Client: The target is sulfurtransferase complex subunit TusB, from a candidate division WOR-3 bacterium.

Target sequence: MKTLWMFLHTPNTNNIKCIQRMVDNEDAVIFLQNGVYASKLNLEIKSPVFYLKEDVIARGVPVDEKQMIDYSDLVELVFKYNRVVTF

Starting nanobody, numbered sequentially along the chain: QVQLQESGGGLVQPGGSLRLSCAASGSTSSIFMRGWYRQAPGKQRELVAAILENGITNYADSVKGRFTISRDNAKNTVYLQMNSLKPEDTAVYYCTALLDGSGFLYWGQGTQVTVSS

Backbone model:
Amino acid sequence: MKTLWMFLHTPNTNNIKCIQRMVDNEDAVIFLQNGVYASKLNLEIKSPVFYLKEDVIARGVPVDEKQMIDYSDLVELVFKYNRVVTF
Amino acid sequence: QVQLQESGGGLVQPGGSLRLSCAASGSTSSIFMRGWYRQAPGKQRELVAAILENGITNYADSVKGRFTISRDNAKNTVYLQMNSLKPEDTAVYYCTALLDGSGFLYWGQGTQVTVSS
């Protein structure tokens, strides 16, 4: 089952450890809204990780440009996966 | 949980217009994104349009300029205005919703749109 792990809120260390254990290689993780503050954490997540560009810019957090996606990409991700889990 | 009820489908001639409605009931305050999918017989379903809680919209390239998604928050209803309809738009249209804190996309029952002479 492909899962999109979506963080809308600032993740804590326990959230990240949980995702590190649960993420499958067919999954993806996306951070948006206050979730983009995850860029300040040591993520070490084995799936693709994305950040919503507008939220990154608005909050001034450091994110690799290759991980940034726009709203069009976000909508496509949501409808691409079998299950979406939000935080 | 949320329930979605679509309406407004039907038969229309090429070049015509239809407006689809999707009324949401239940725990609607946590809806993050609403959208419309369509599926023609023998085809994969495709995203048509989406609107996020902050009002940002997104459209499939095939419908840009012809379709408009909008909402009425007082009625918890999302609309899809479909103009300049083509036979290729013939499909079952499904309303969808994603809730903050939900593990699933919610789906309506679907409404048939048929564009034919």
């Amino acid at each position: 089952m492909k899962t999109l792990w979506m963080f809308l809120h600032t993740p804590n260390t326990n959230n990240i450890k949980c995702i590190q254990r649960m993420v499958d290689n067919e999954d993806a993780v996306i951070f948006l809204q206050n979730g983009v503050y995850a860029s300040k954490l040591n993520l070490e997540i084995k799936s693709p990780v994305f950040y919503l560009k507008e939220d990154v810019i608005a909050r001034g957090v450091p994110v690799d440009e290759k991980q940034m996606i726009d709203y069009s990409d976000l909508v496509e991700l949501v409808f691409k996966y079998n299950r979406v889990v939000t935080f | 949980q949320v329930q979605l009820q679509e309406s407004g489908g039907g038969l229309v001639q090429p070049g015509g217009s239809l407006r689809l409605s999707c009324a949401a009931s239940g725990s609607t305050s946590s809806i993050f994104m609403r959208g419309w999918y369509r599926q023609a017989p023998g085809k994969q379903r495709e995203l048509v349009a989406a609107i996020l809680e902050n009002g940002i919209t997104n459209y499939a390239d095939s419908v840009k300029g012809r379709f408009t998604i909008s909402r009425d928050n007082a009625k918890n209803t999302v609309y899809l205005q479909m103009n300049s309809l083509k036979p290729e738009d013939t499909a079952v249209y499904y309303c969808t919703a994603l809730l903050d804190g939900s593990g699933f996309l919610y789906w309506g029952q679907g409404t048939q749109v048929t564009v034919s002479s």

Consultant: All structures and binding effects discussed here are computed predictions, not measurements.

Client: What happens with L98A/L105M, in the binder's CDR3?

Consultant: The pair is predicted to bind worse than the start, which remains the working design. Binder L98 originally rests against target M6, V78 and V84, and binder L105 against target F79. Alanine may be too short for that hydrophobic patch, but this design has no reliable pose, and the effects of the swaps cannot be separated.

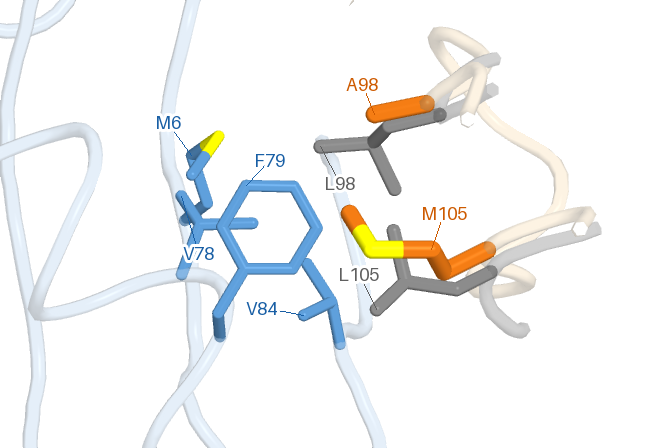
L98A/L105M beside target M6, V78, F79 and V84, with old side chains gray, new ones orange and target residues blue. Throughout, dashed lines are the polar contacts of just the one model drawn; some don't hold up in repeat predictions, and the text doesn't count them.

Client: And L98N on its own?

Consultant: It is predicted to bind far worse, so leucine stays. Again the pose is too uncertain to read. Asparagine is close to leucine in size but polar, which suggests that the patch around target M6, V78 and V84 needs a nonpolar partner.

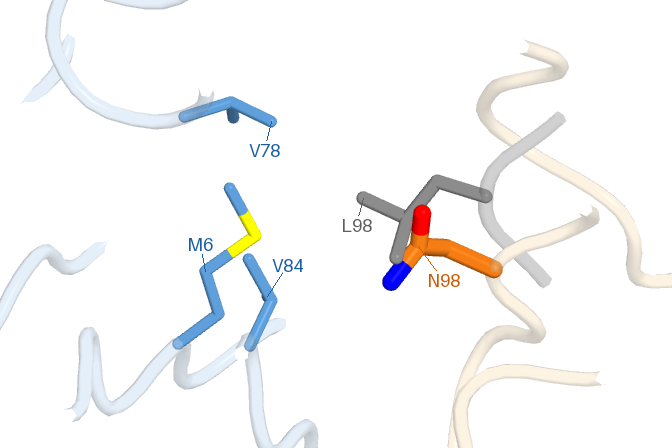
L98N with target M6, V78 and V84.

Client: How does I56R in CDR2 fare?

Consultant: Predicted binding is about the same, and the swap is not kept. Arginine lies against target Y71 as isoleucine does, and adds a salt bridge to target E54. The cost of taking those charges out of water may cancel the benefit of pairing them.

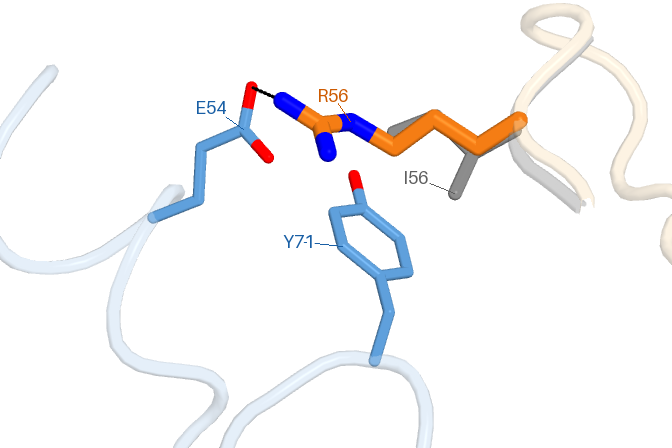
I56R with target E54 and Y71.

Client: What about S102Q in CDR3?

Consultant: It makes little difference to predicted binding, so serine stays. Serine only grazes target V84, V85 and T86, and glutamine only grazes T86, so neither side chain seems to contribute much. Elsewhere, binder F32 gains contact with target M6, to no evident benefit.

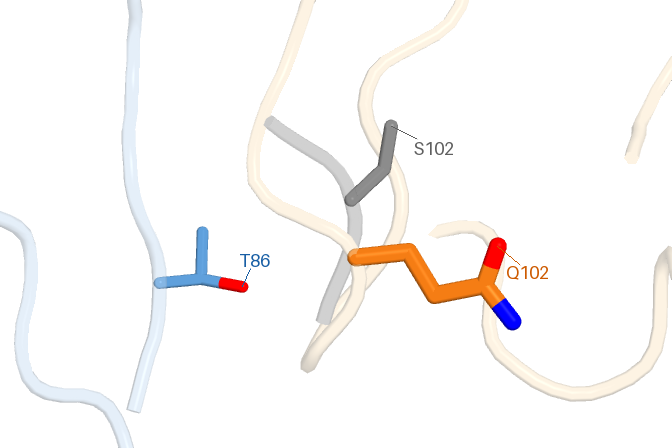
S102Q with target T86.

Client: What does L52F do in CDR2?

Consultant: This one is predicted to bind better and becomes the working design. Leucine touches target Y71, while phenylalanine also reaches L74 and V75 on the same helix. The broader hydrophobic cover may help in this setting, though other contacts shift too: binder R45 meets target F79, while binder M33 and L105 lose their packing against target V78 and F79, respectively.

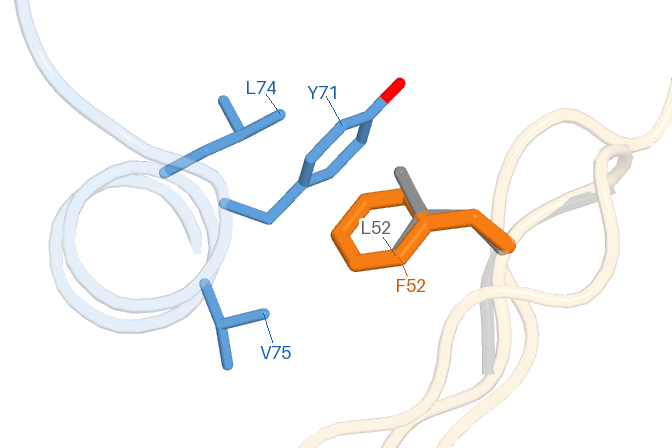
L52F with target Y71, L74 and V75.

Client: How about I56V/G103D, in CDR2 and CDR3?

Consultant: Together they are predicted to bind better, and both are carried forward. Valine keeps isoleucine's contact with target Y71. Aspartate, like glycine, merely brushes the target strand around V84 and V85. Nearby, however, binder S102 and F104 gain backbone-to-backbone hydrogen bonds with target T86 and V84, and binder L98 trades target V78 for T86. CDR3 may be pairing more closely with the strand, but neither swap can be credited alone.

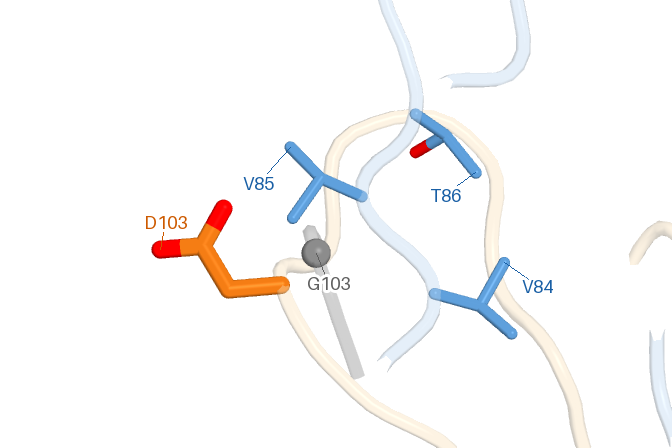
G103D with target V84, V85 and T86.

Client: What comes of F32L/N58T, in CDR1 and CDR2?

Consultant: That design is predicted to bind worse and is set aside. Binder F32 nestles among target M6, L8, L32 and L74, whereas leucine reaches only L8. Threonine at binder position 58 keeps target V75 but gives up S72. CDR3 also loses contacts with target T86 and H9. Lost packing is a plausible cause, though either swap could be responsible.

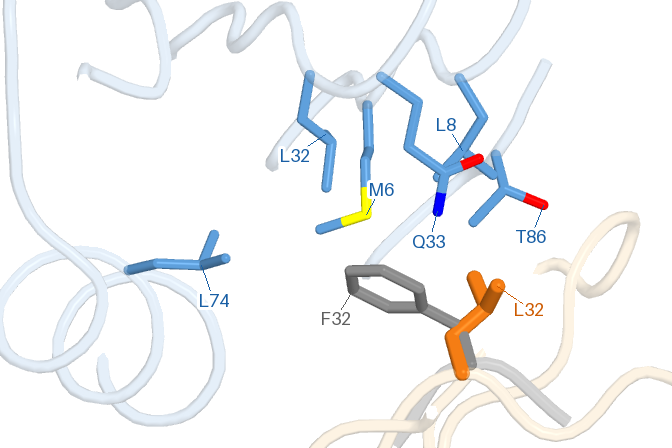
Binder F32L with target M6, L8, L32, Q33, L74 and T86.

Client: And F32E alone?

Consultant: With glutamate, the binder is predicted to bind far worse, so phenylalanine stays. Glutamate keeps target L8 and hydrogen-bonds to target Q33, but loses M6, L32 and L74. The new bond probably cannot repay the cost of removing a ring and placing a charge beside hydrophobic residues.

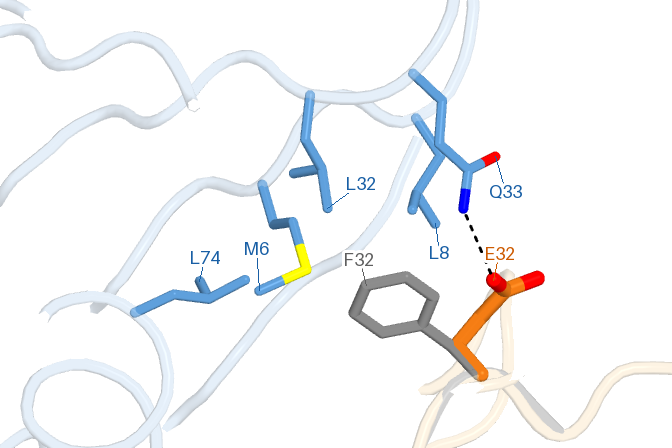
Binder F32E with target M6, L8, L32, Q33 and L74.

Client: What about its CDR1 neighbor, with M33L?

Consultant: Binding is predicted to stay level, and the swap is not adopted. Methionine by now only skims target V78. Leucine sits more firmly against it, and binder L105 regains target F79. The contacts do not explain why this brings no gain.

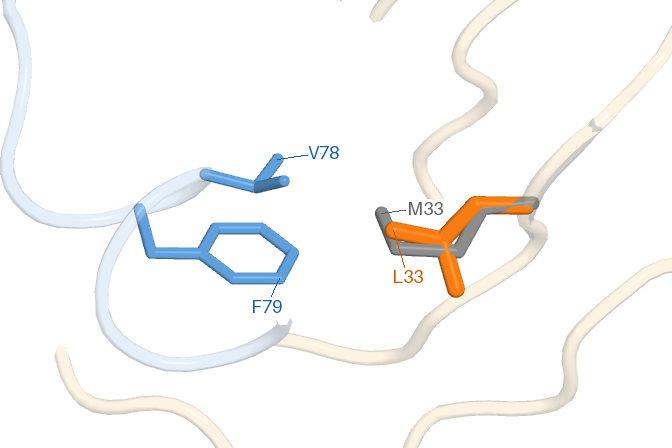
M33L with target V78 and F79.

Client: How does N58V in CDR2 turn out?

Consultant: It is predicted to bind better and joins the working design. Asparagine lies against target S72 and V75, and valine keeps both while adding Y71. A compact nonpolar side chain seems to suit this largely hydrophobic helix face. Threonine has a similar shape, but it is more polar and appears only alongside F32L, so it offers no clean comparison.

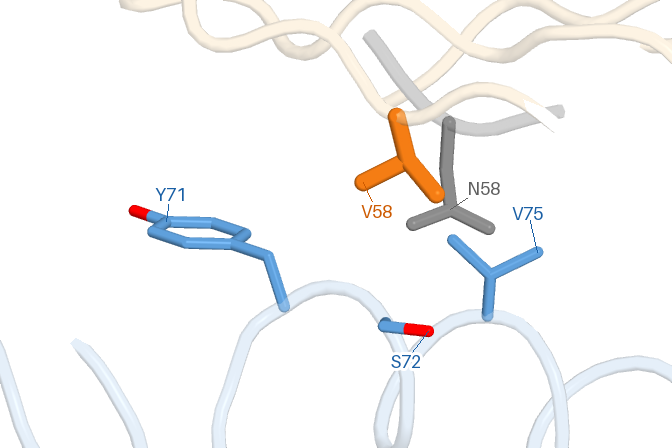
N58V with target Y71, S72 and V75.

Client: What if F52L restores the original CDR2 leucine?

Consultant: The reversal is predicted to bind about as well, and the working design keeps phenylalanine. Leucine holds on to target Y71 but loses L74 and V75. The ring's earlier advantage therefore seems to depend on its surroundings. Perhaps binder V58, now covering target Y71 and V75, makes it less necessary.

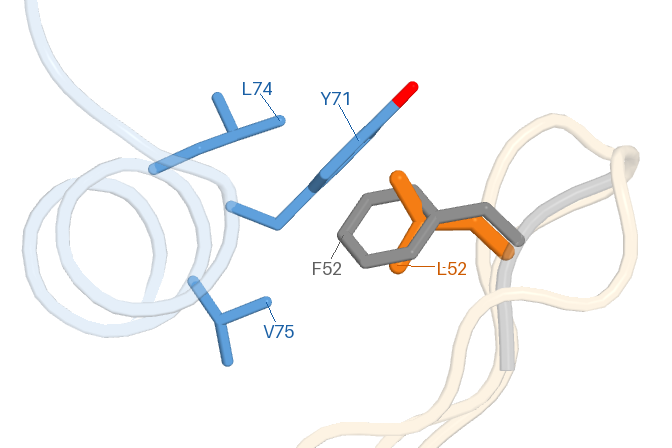
F52L with target Y71, L74 and V75.

Client: What is the effect of D100L in CDR3?

Consultant: The design is predicted to bind better, so the swap is kept. Aspartate touches target L8 and hydrogen-bonds to target H9. Leucine gives up that bond and lies against target L8 and T86. The loop also resettles: binder D103 takes over from F104 in bonding to the backbone of target V84, both gain contact with target R83, and binder S102 loses its bonds to target T86. The gain may come from nonpolar packing, the rearrangement or both.

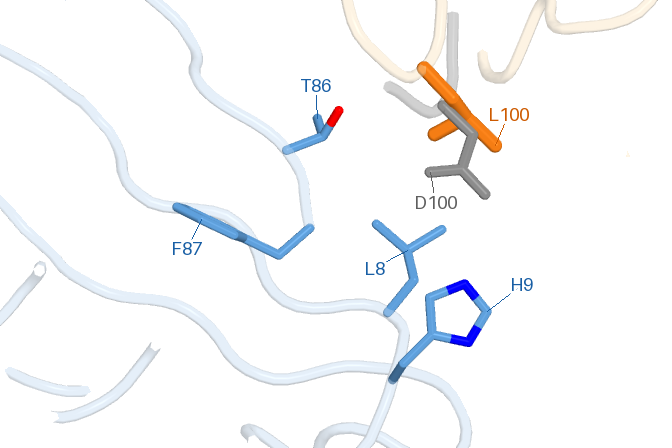
D100L with target L8, H9, T86 and F87.

Client: Back in CDR1, what does F32S do?

Consultant: It is predicted to bind far worse and is dropped. Phenylalanine spans target M6, L8 and L32, while serine makes no lasting contact, probably leaving that hydrophobic patch uncovered. Binder E53 also loses its hydrogen bond to target Q33, and binder F104 its contact with target R83.

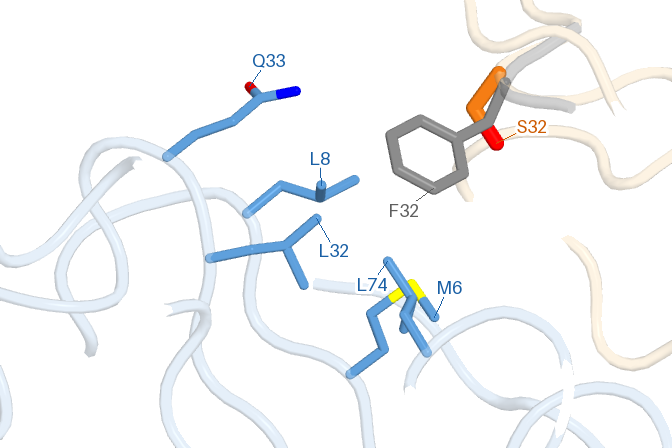
Binder F32S with target M6, L8, L32, Q33 and L74.

Client: And L105V in CDR3?

Consultant: No real change in binding is predicted, so leucine remains. It touches target V78, whereas valine touches F79. Binder M33 and T96 also pick up target F79 as binder R45 lets go of it, and binder D103 leaves target R83. This looks like an even exchange of packing.

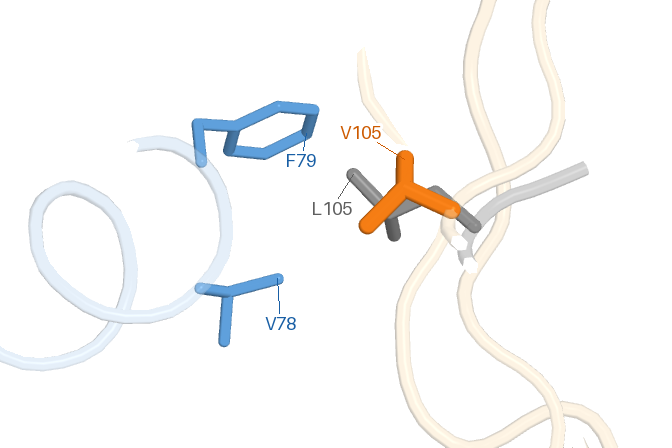
L105V with target V78 and F79.

Client: What about D103L in the same loop?

Consultant: It is predicted to bind much the same, and aspartate stays. Leucine loses the contact with target R83 but preserves the backbone hydrogen bond to target V84. That bond needs no particular side chain, which may explain the tolerance.

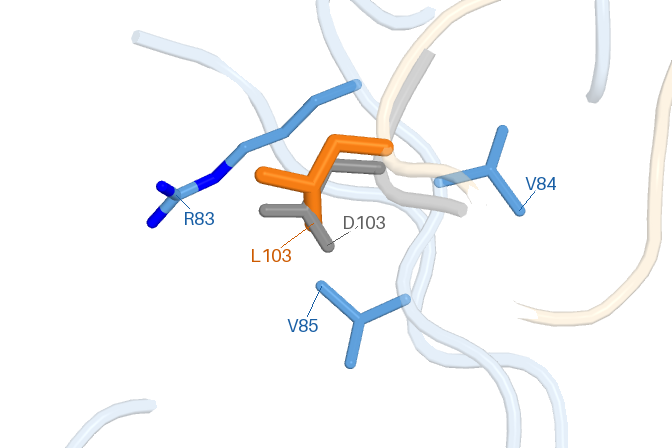
D103L with target R83, V84 and V85.

Client: How does F32Y in CDR1 compare?

Consultant: The tyrosine design is predicted to bind worse and is not kept. Its ring meets target M6, L8 and L32 just as phenylalanine does, although binder F104 loses target R83. The local contacts do not explain the decline, but the added hydroxyl may sit poorly in nonpolar surroundings.

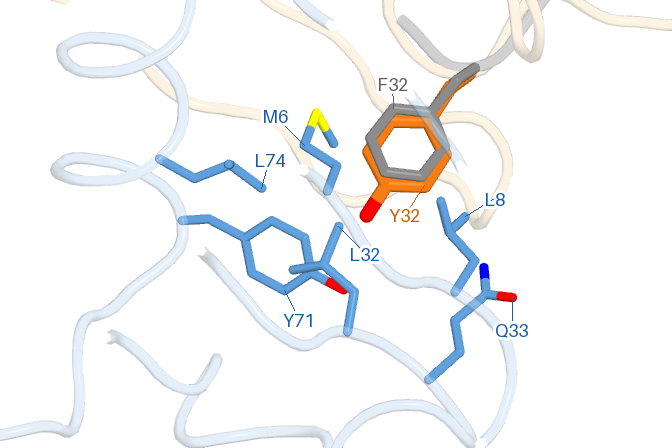
Binder F32Y with target M6, L8, L32, Q33, Y71 and L74.

Client: And F32L by itself?

Consultant: It too is predicted to bind worse, leaving the working design unchanged. Leucine retains target L8 but loses target M6 and L32, and binder F104 again parts from target R83. Hydrophobicity alone seems insufficient here without the ring's reach and flat shape.

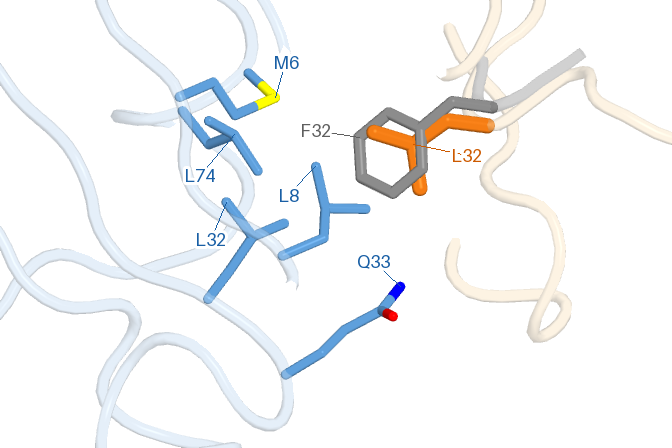
Binder F32L with target M6, L8, L32, Q33 and L74.

Client: Which design comes out best overall?

Consultant: The one carrying L52F/I56V/N58V/D100L/G103D. It is predicted to bind far better than the start, with moderate confidence in its modelled interface.

Final sequence: QVQLQESGGGLVQPGGSLRLSCAASGSTSSIFMRGWYRQAPGKQRELVAAIFENGVTVYADSVKGRFTISRDNAKNTVYLQMNSLKPEDTAVYYCTALLLGSDFLYWGQGTQVTVSS

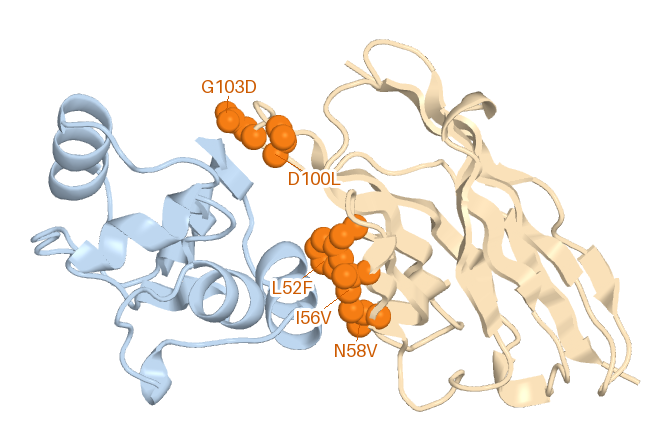
The final complex, with the target pale blue, the binder pale orange and the side chains that differ from the start as orange spheres.

Client: What does this target want from a binder?

Consultant: The predictions favor well-fitted hydrophobic side chains, above all phenylalanine at binder position 32 against target M6, L8 and L32, and leucine at binder position 98 against target V78 and V84. Valine at binder position 58 suits the target helix around Y71 and V75, alongside phenylalanine at binder position 52, where leucine can do about as well in the later setting. Leucine at binder position 100 suits target L8 and T86, while the CDR3 backbone hydrogen-bonds to the target strand at V84 and T86.

Binder positions 33, 56, 102, 103 and 105 tolerate the single swaps tried. The predictions argue against making position 98 polar, and probably against shrinking it, and they disfavor a smaller, charged or hydroxyl-bearing side chain at position 32. They also give no reason to sacrifice hydrophobic packing for a new salt bridge or side-chain hydrogen bond.